Scientist: The target is an SMI1/KNR4 family protein from Bacillota.

Target sequence: MKIELYEENQAICMEDIKDFEDKMHISLPKDYIAFMLCQNGGNPKVCEFELPDKSNCSVVNEFYPIGSMENNLYKMNYLEDYSDGFIAIGDDSCGNEILLKVNGENIGEIYFYDHDVDPEEENNMHYLAKSLTDFLKLLK

Starting minibinder: MKVDVEELINEFLDVVERHKEKFRVEVYRDGDSVEIIVRRRKTGRITVQYINRKGYEEKFKRAINVQIKYIERAR

Predicted structure:
């Protein structure tokens, strides 16, 4: 699936994907791999999505690319622990993250990580979509 | 669509000022670039917005409008 971006990152190949998977000790969902091979992250032009509380919305800032750039997927994940088999694949315009389930049950699901919620008091992780492909279809 | 970046920045700064007990903001200008750094005082988290290229004005507008609503609703 291809989306409209402000600019394209340098393309990657399966060897780049395998290297990332090896470094992180994970297996990525097939549709996420296909997206990354087609478009290596980037800043989407069609970018608004509804939060679970339908009265609120946010904006995808970017999907993190694989490579040596400053905002690369590996760097954005080795400094953070989202736990329970998630990685961050992008962020919103308010400093929150878009997560991908990569281990355990429901692999491929997309969640929103809300930094304004104390995880010891409330659930800070909110379901958005069954897959990256479905999440991309929700953007307006 | 026509976007007045300076008017949007000014509106945003007014909103942050009304909520300064919860947020602080810094604005940096360098030629055609504008960097806006918003820090939530409770958590120390930072968000950064840039406008540094022709054609990004619509994305900047959407991002700032979402941030305004976020600041107005923040606990």
């Amino acid at each position: 699936m291809k989306i409209e971006l402000y600019e394209e990152n340098q393309a990657i190949c399966m060897e780049d994907i395998k290297d990332f998977e090896d470094k992180m000790h994970i297996s990525l969902p097939k549709d996420y791999i296909a997206f990354m091979l087609c478009q290596n992250g980037g800043n989407p032009k069609v970018c608004e999505f509804e939060l679970p509380d339908k009265s609120n919305c946010s904006v995808v800032n970017e999907f993190y690319p694989i490579g040596s750039m400053e905002n690369n997927l590996y760097k954005m994940n080795y400094l953070e622990d989202y736990s329970d088999g998630f990685i961050a694949i992008g962020d919103d315009s308010c400093g929150n993250e878009i997560l991908l389930k990569v281990n355990g049950e429901n692999i491929g699901e997309i969640y929103f990580y809300d930094h304004d919620v104390d995880p010891e008091e409330e659930n800070n992780m909110h379901y958005l979509a069954k897959s990256l492909t479905d999440f991309l279809k929700l953007l307006k | 669509m026509k976007v007045d970046v300076e008017e949007l920045i000014n509106e945003f700064l007014d909103v942050v000022e009304r909520h300064k007990e919860k947020f602080r903001v810094e604005v940096y200008r360098d030629g055609d670039s504008v960097e806006i750094i918003v820090r939530r005082r409770k958590t120390g988290r930072i968000t950064v917005q840039y406008i540094n290229r022709k054609g990004y004005e619509e994305k900047f507008k959407r991002a700032i409008n979402v941030q305004i609503k976020y600041i107005e609703r923040a606990r």

All structures and binding outcomes here are computed, not measured.

The first candidate is Y56F, at a binder loop tyrosine that rests against target Tyr6. Does it compromise binding?

Colleague: Yes, predicted binding is far worse. Phenylalanine leaves Tyr6 and only grazes target Asn43 and Asn61, so the hydroxyl may help position the ring. The start remains the incumbent.

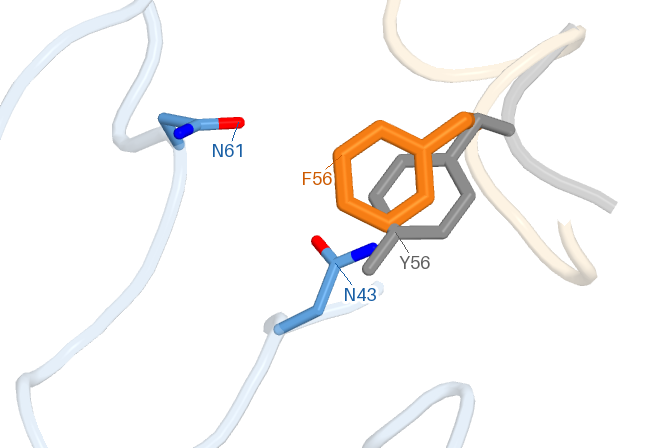
Y56F near target Asn43 and Asn61, with the old binder overlaid on the new pose, old side chain gray, new orange and target residues blue. Only one of the repeated predictions is pictured each time, with dashes for its possible hydrogen bonds; the text counts only contacts that most of the models share.

Scientist: R75N replaces a loop arginine salt-bridged to target Glu122. Which way does binding move?

Colleague: Sharply downward, in the prediction. Asparagine finds no steady partner, and the lost charge pair is a plausible cause.

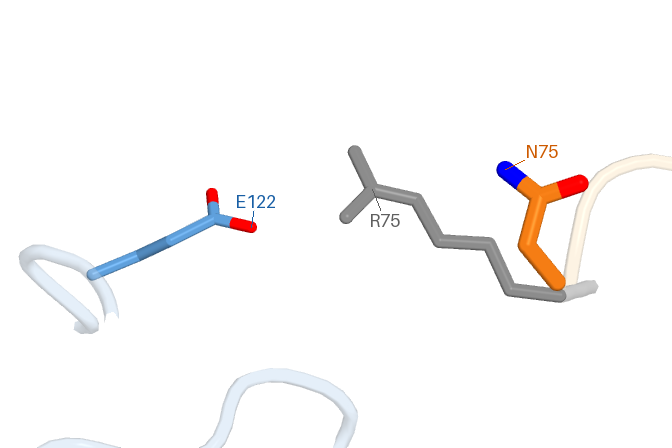
R75N with target Glu122.

Scientist: In helix 2, binder Arg62 and Gln67 hydrogen-bond to the backbones of target Lys140 and Ser93, respectively. Does R62D+Q67L affect binding?

Colleague: It seems to: modelled binding weakens greatly. Both bonds give way to glancing contacts, and either mutation could be responsible.

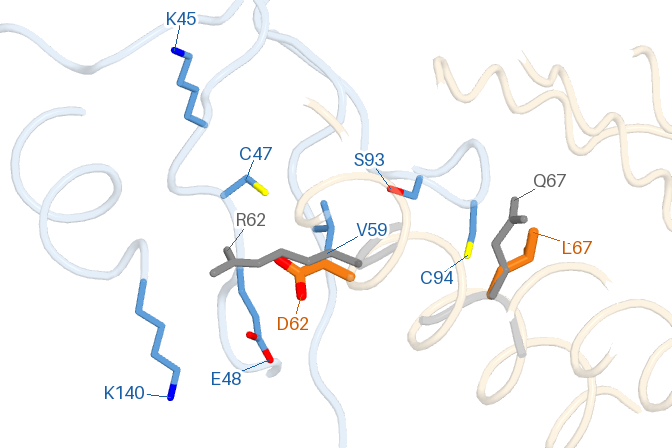
R62D+Q67L with target Cys47, Val59, Ser93, Cys94 and Lys140.

Scientist: V48P changes a loop valine with no steady target contact. Does it compromise binding?

Colleague: No, it's a predicted improvement and becomes the incumbent. Proline sits against target Asn61 and Ser93, and binder Tyr50 now engages Ser93 too, although binder Gln67 and Arg75 lose polar contacts. The rigid ring may set a loop shape that suits this surface.

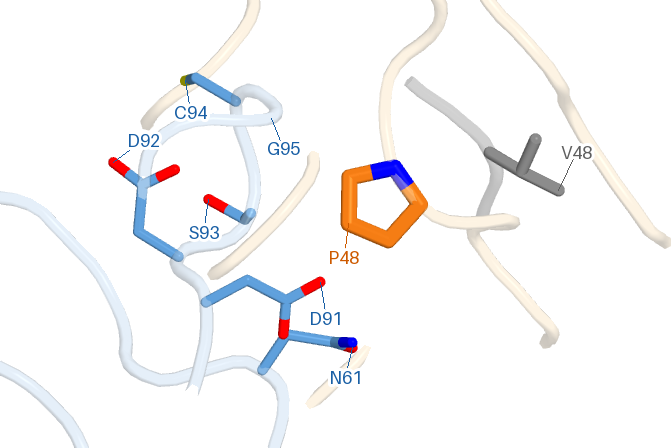
V48P with target Asn61 and Asp91 through Gly95.

Scientist: Binder Arg40, in strand 2, pairs with target Asp116, while Val66, in helix 2, touches target Ser58. Where does R40Y+V66Y take binding?

Colleague: Downward, as computed. Tyr40 hydrogen-bonds to the target's Cys94 backbone and Tyr66 to its Glu48, but salt bridges to target Asp116, Glu80 and Glu48 disappear, probably outweighing the gains.

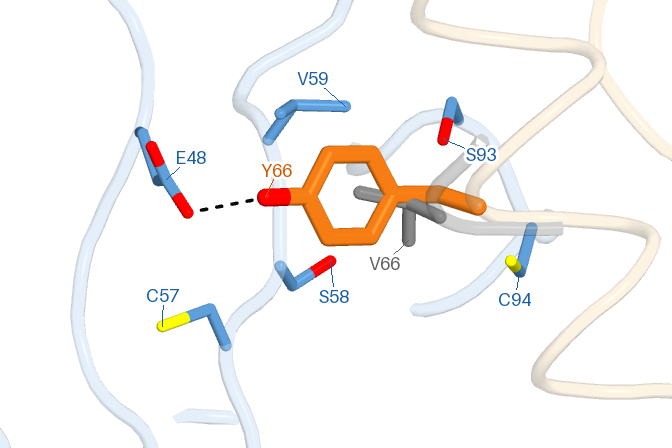
V66Y with target Glu48, Cys57, Ser58 and Val59.

Scientist: Binder Glu26, in strand 1, has no steady contact, and Tyr56 now touches target Tyr6 and hydrogen-bonds to target Glu7. Does E26R+Y56R matter?

Colleague: Apparently: predicted binding weakens. Arg26 stays unengaged, while Arg56 retains Tyr6 and forms a salt bridge with Glu7. The contacts don't readily explain the decline.

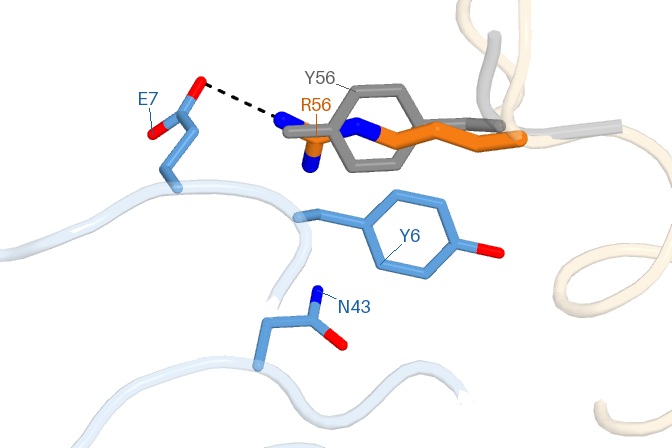
Y56R with target Tyr6, Glu7 and Asn43.

Scientist: The binder's loop Gly55 brushes target Tyr6. Its helix 2 Lys59 lies against target Tyr6, Cys47 and Val59, hydrogen-bonding to Asn43 and the Pro44 and Val60 backbones. Does G55F+K59L hurt?

Colleague: Yes, severely in the prediction, and no reliable pose emerges. Leucine cannot supply lysine's side-chain hydrogen bonds, though replacing glycine could also strain the loop.

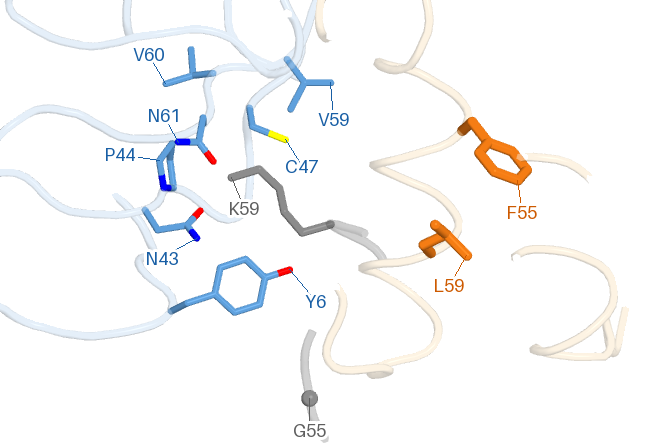
G55F+K59L overlaid on the earlier pose, with target Tyr6, Asn43, Pro44 and Val60.

Scientist: A63M+Q67I changes helix 2 residues that only skim target Ser93 and, for Gln67, target Cys94. Which direction does binding go?

Colleague: Upward: modelled binding improves, and both join the incumbent. Met63 reaches target Asn61 and Ser93, while Ile67 grazes Cys94. Methionine may fill empty space, but neither mutation is isolated.

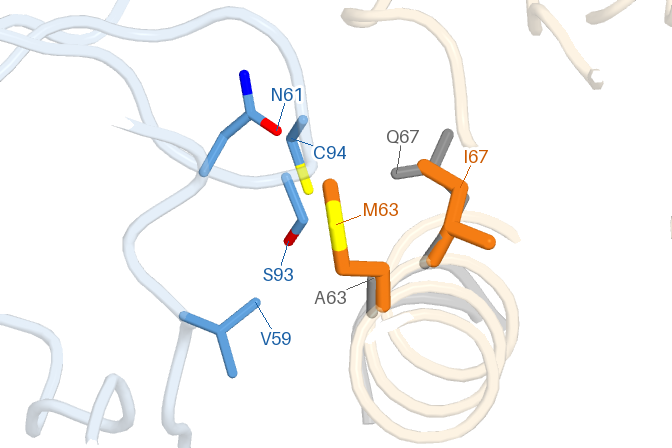
A63M+Q67I with target Val59, Asn61, Ser93 and Cys94.

Scientist: Does Y56R alone have an effect, again replacing the tyrosine that contacts target Tyr6 and Glu7?

Colleague: It seems to: predicted binding is much weaker. Arginine touches Tyr6 and pairs with Glu7, but binder Arg40, Arg45 and Lys59 lose polar contacts. A salt bridge apparently cannot replace tyrosine's fit.

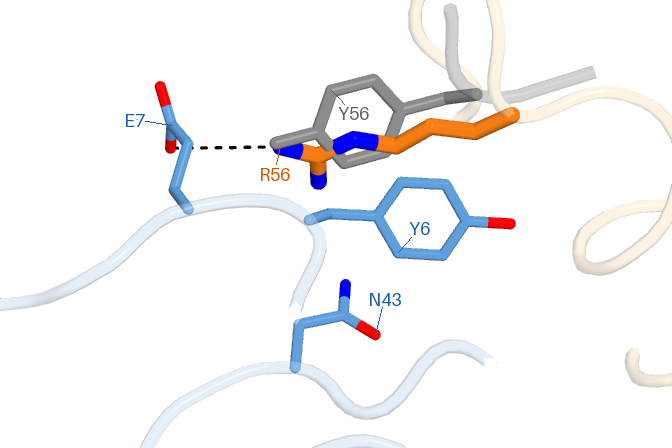
Y56R beside target Tyr6, Glu7 and Asn43.

Scientist: Binder Asn52, in strand 3, lacks steady contacts. Tyr70, in helix 2, leans on target Cys94 and Asp116, hydrogen-bonding to the latter. Does N52A+Y70F compromise binding?

Colleague: No, it's a computed improvement and the new incumbent. Ala52 remains unengaged, Phe70 keeps the packing without the bond, and binder Arg45 regains a salt bridge to target Glu97. The hydroxyl looks dispensable, though either mutation could account for the gain.

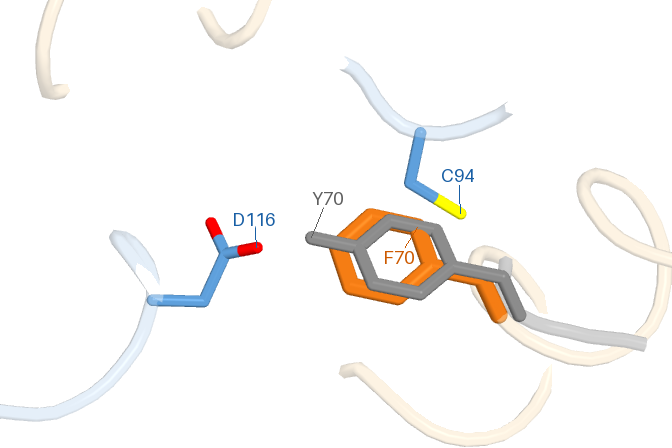
Y70F with target Cys94 and Asp116.

Scientist: Binder Val66 now nestles against target Ser58, Val59 and Ser93. Which way does V66L shift binding?

Colleague: Steeply downward, by prediction. Leucine keeps Ser58 and Val59, but both it and binder Tyr50 lose packing against Ser93. The longer side chain probably disturbs a close fit.

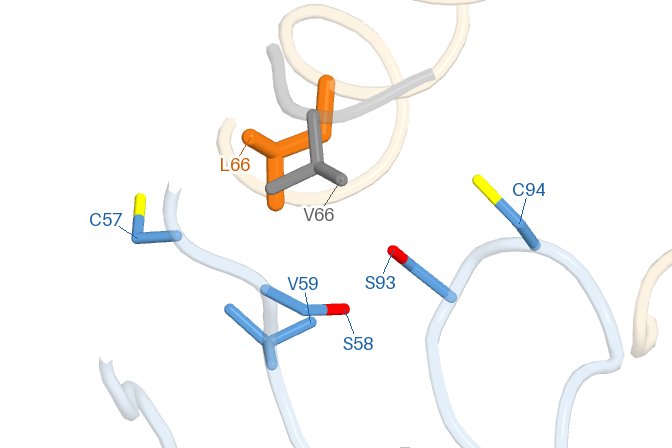
V66L with target Ser58, Val59 and Ser93.

Scientist: In helix 2, binder Glu58 grazes target Tyr6. Binder Arg62 pairs with target Glu48, touches Cys47 and bonds to the Lys45 and Lys140 backbones. Does E58I+R62Q change binding?

Colleague: It appears to: expected binding falls greatly. Ile58 remains marginal, and Gln62 makes only light contacts. Losing arginine's charge and reach is the likelier cause.

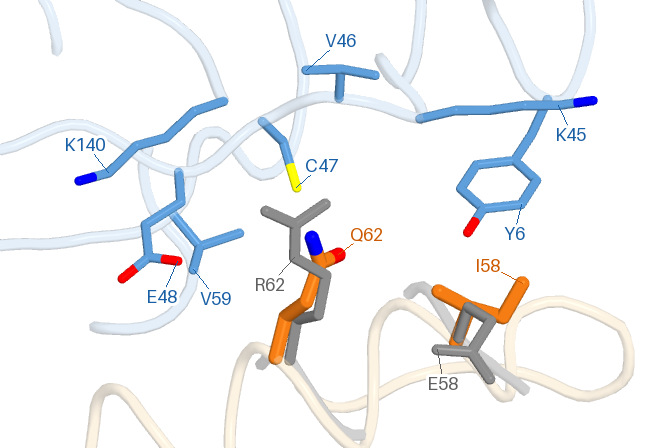
E58I+R62Q with target Tyr6, Lys45, Glu48 and Lys140.

Scientist: Binder Arg40 holds target Asp116 and the Cys94 backbone, while binder Met63 covers target Asn61 and Ser93. Does R40E+M63S impair binding?

Colleague: Yes, it is predicted to be far worse, without a dependable pose. Glutamate may repel Asp116, and serine may leave a gap.

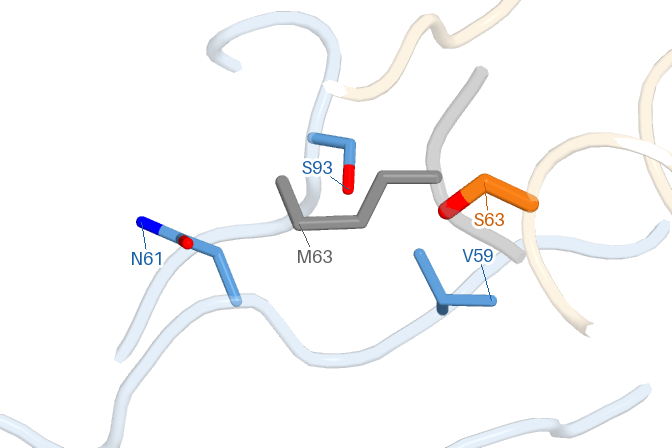
M63S with target Val59, Asn61 and Ser93.

Scientist: Binder Tyr50, in strand 3, touches target Ser93 and bonds to its backbone; binder Tyr56 engages target Tyr6 and Glu7. What direction for Y50R+Y56F?

Colleague: Far downward in the model, with the binder's placement uncertain. Both tyrosines' hydrogen bonds may matter, and Y56F already fares poorly alone in the starting design.

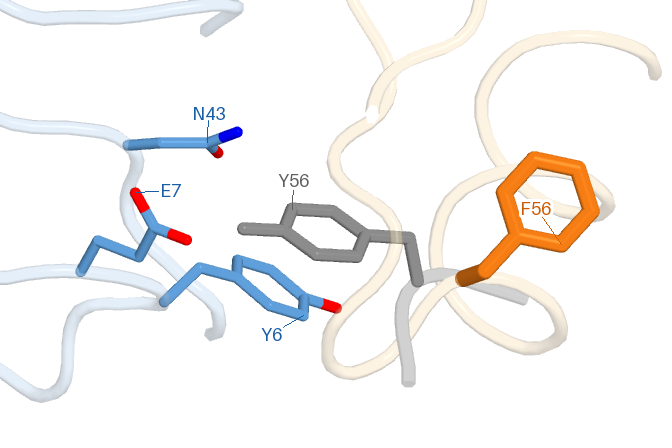
Y56F overlaid on the earlier pose, with target Tyr6, Glu7 and Asn43.

Scientist: Binder Lys59's hydrogen bonds now also reach target Tyr6 and Asn61. Does K59I alone affect binding?

Colleague: It seems to: predicted binding weakens drastically, and no pose is trustworthy. This suggests the site needs lysine's ammonium group, which hydrophobic bulk cannot replace.

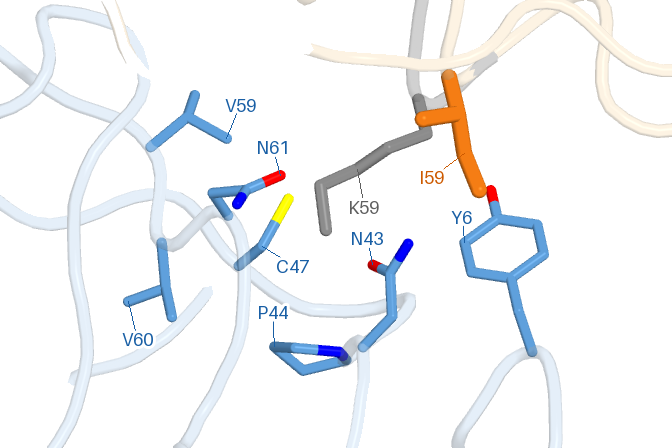
K59I overlaid on the earlier pose, with target Tyr6, Asn43, Pro44, Val60 and Asn61.

Scientist: R40H+R45Y replaces the arginine at target Cys94 and Asp116, plus a loop arginine engaging target Glu80, Glu97 and His115. Does it compromise binding?

Colleague: Yes, heavily, as modelled. His40 has no steady partner, and Tyr45 only rests against His115. This acidic patch probably needs the positive charges.

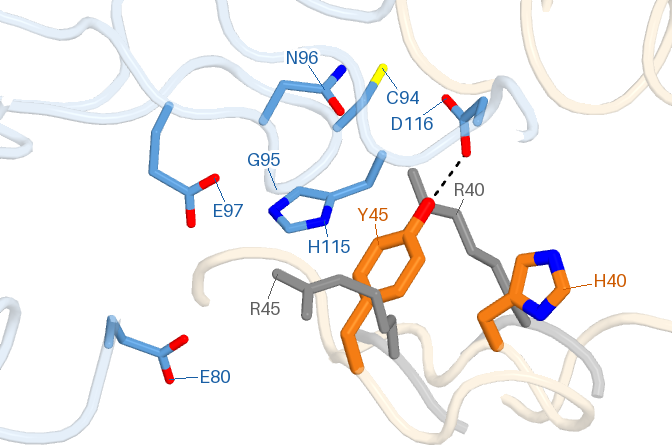
R40H+R45Y with target Glu80, Glu97, His115 and Asp116.

Scientist: K59P+M63V replaces the lysine bonded around target Asn43 and the methionine on target Asn61 and Ser93. Which way does binding go?

Colleague: Strongly downward, in the prediction. Pro59 retains only target Tyr6, and Val63 scarcely reaches target Val59 and Ser93. Lost bonds and packing likely contribute, and proline may distort the helix.

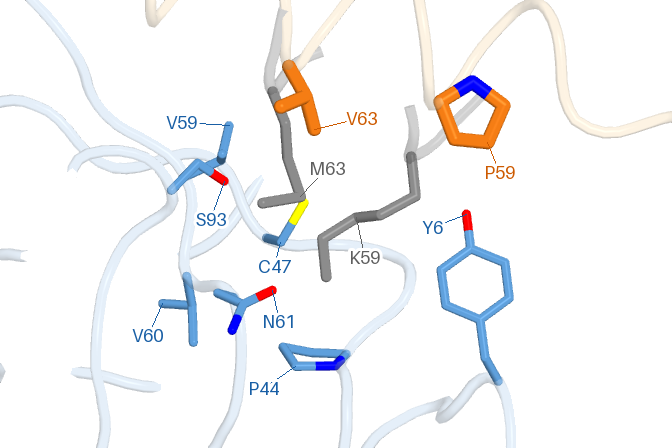
K59P+M63V with target Tyr6, Val59, Asn61 and Ser93.

Scientist: R40E+P48L replaces the arginine paired with target Asp116 and the proline against target Asn61 and Ser93. Does binding respond?

Colleague: It seems to: computed binding is far weaker, with no convincing pose. Charge repulsion and a looser loop are both plausible.

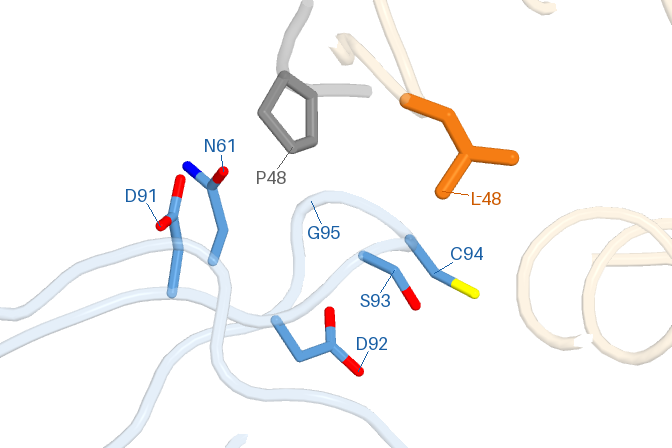
P48L overlaid on the earlier pose, with target Asn61 and Asp91 through Gly95.

Scientist: Which design is best overall?

Colleague: The incumbent carrying V48P+N52A+A63M+Q67I+Y70F. It has a confidently modelled interface and is predicted to bind far better than the start.

Final sequence: MKVDVEELINEFLDVVERHKEKFRVEVYRDGDSVEIIVRRRKTGRITPQYIARKGYEEKFKRMINVIIKFIERAR

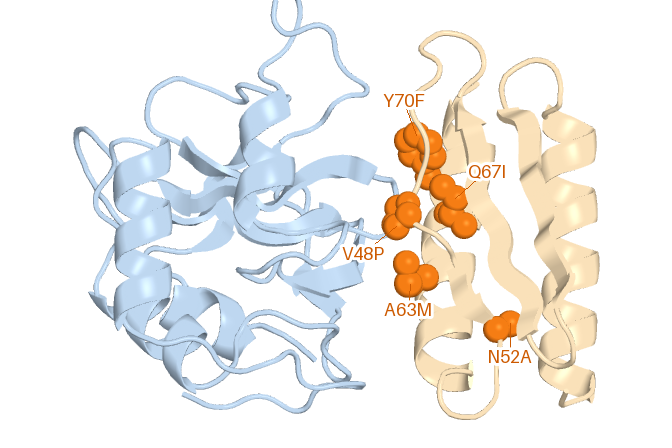
The final complex, with the target pale blue, the binder pale orange and side chains that differ from the start as orange spheres.

Scientist: What does this target want from a binder?

Colleague: The predictions favor precisely placed positive side chains: binder Lys59 for target Asn43 and nearby backbone groups, Arg40 for target Asp116, Arg45 for target Glu80 and Glu97, and Arg62 for target Glu48. The evidence for those arginines comes from paired mutations.

Around target Asn61, Ser93 and Cys94, they favor snug, largely nonpolar packing from binder Pro48, Tyr50, Met63, Val66, Ile67 and Phe70. Binder position 56 does best with tyrosine, offering a ring to target Tyr6 and a hydroxyl to target Glu7.

On the binder, they argue against hydrophobic replacements for Lys59, acidic or neutral replacements for those arginines, leucine at 66, and phenylalanine or arginine at 56, even though arginine there adds a salt bridge.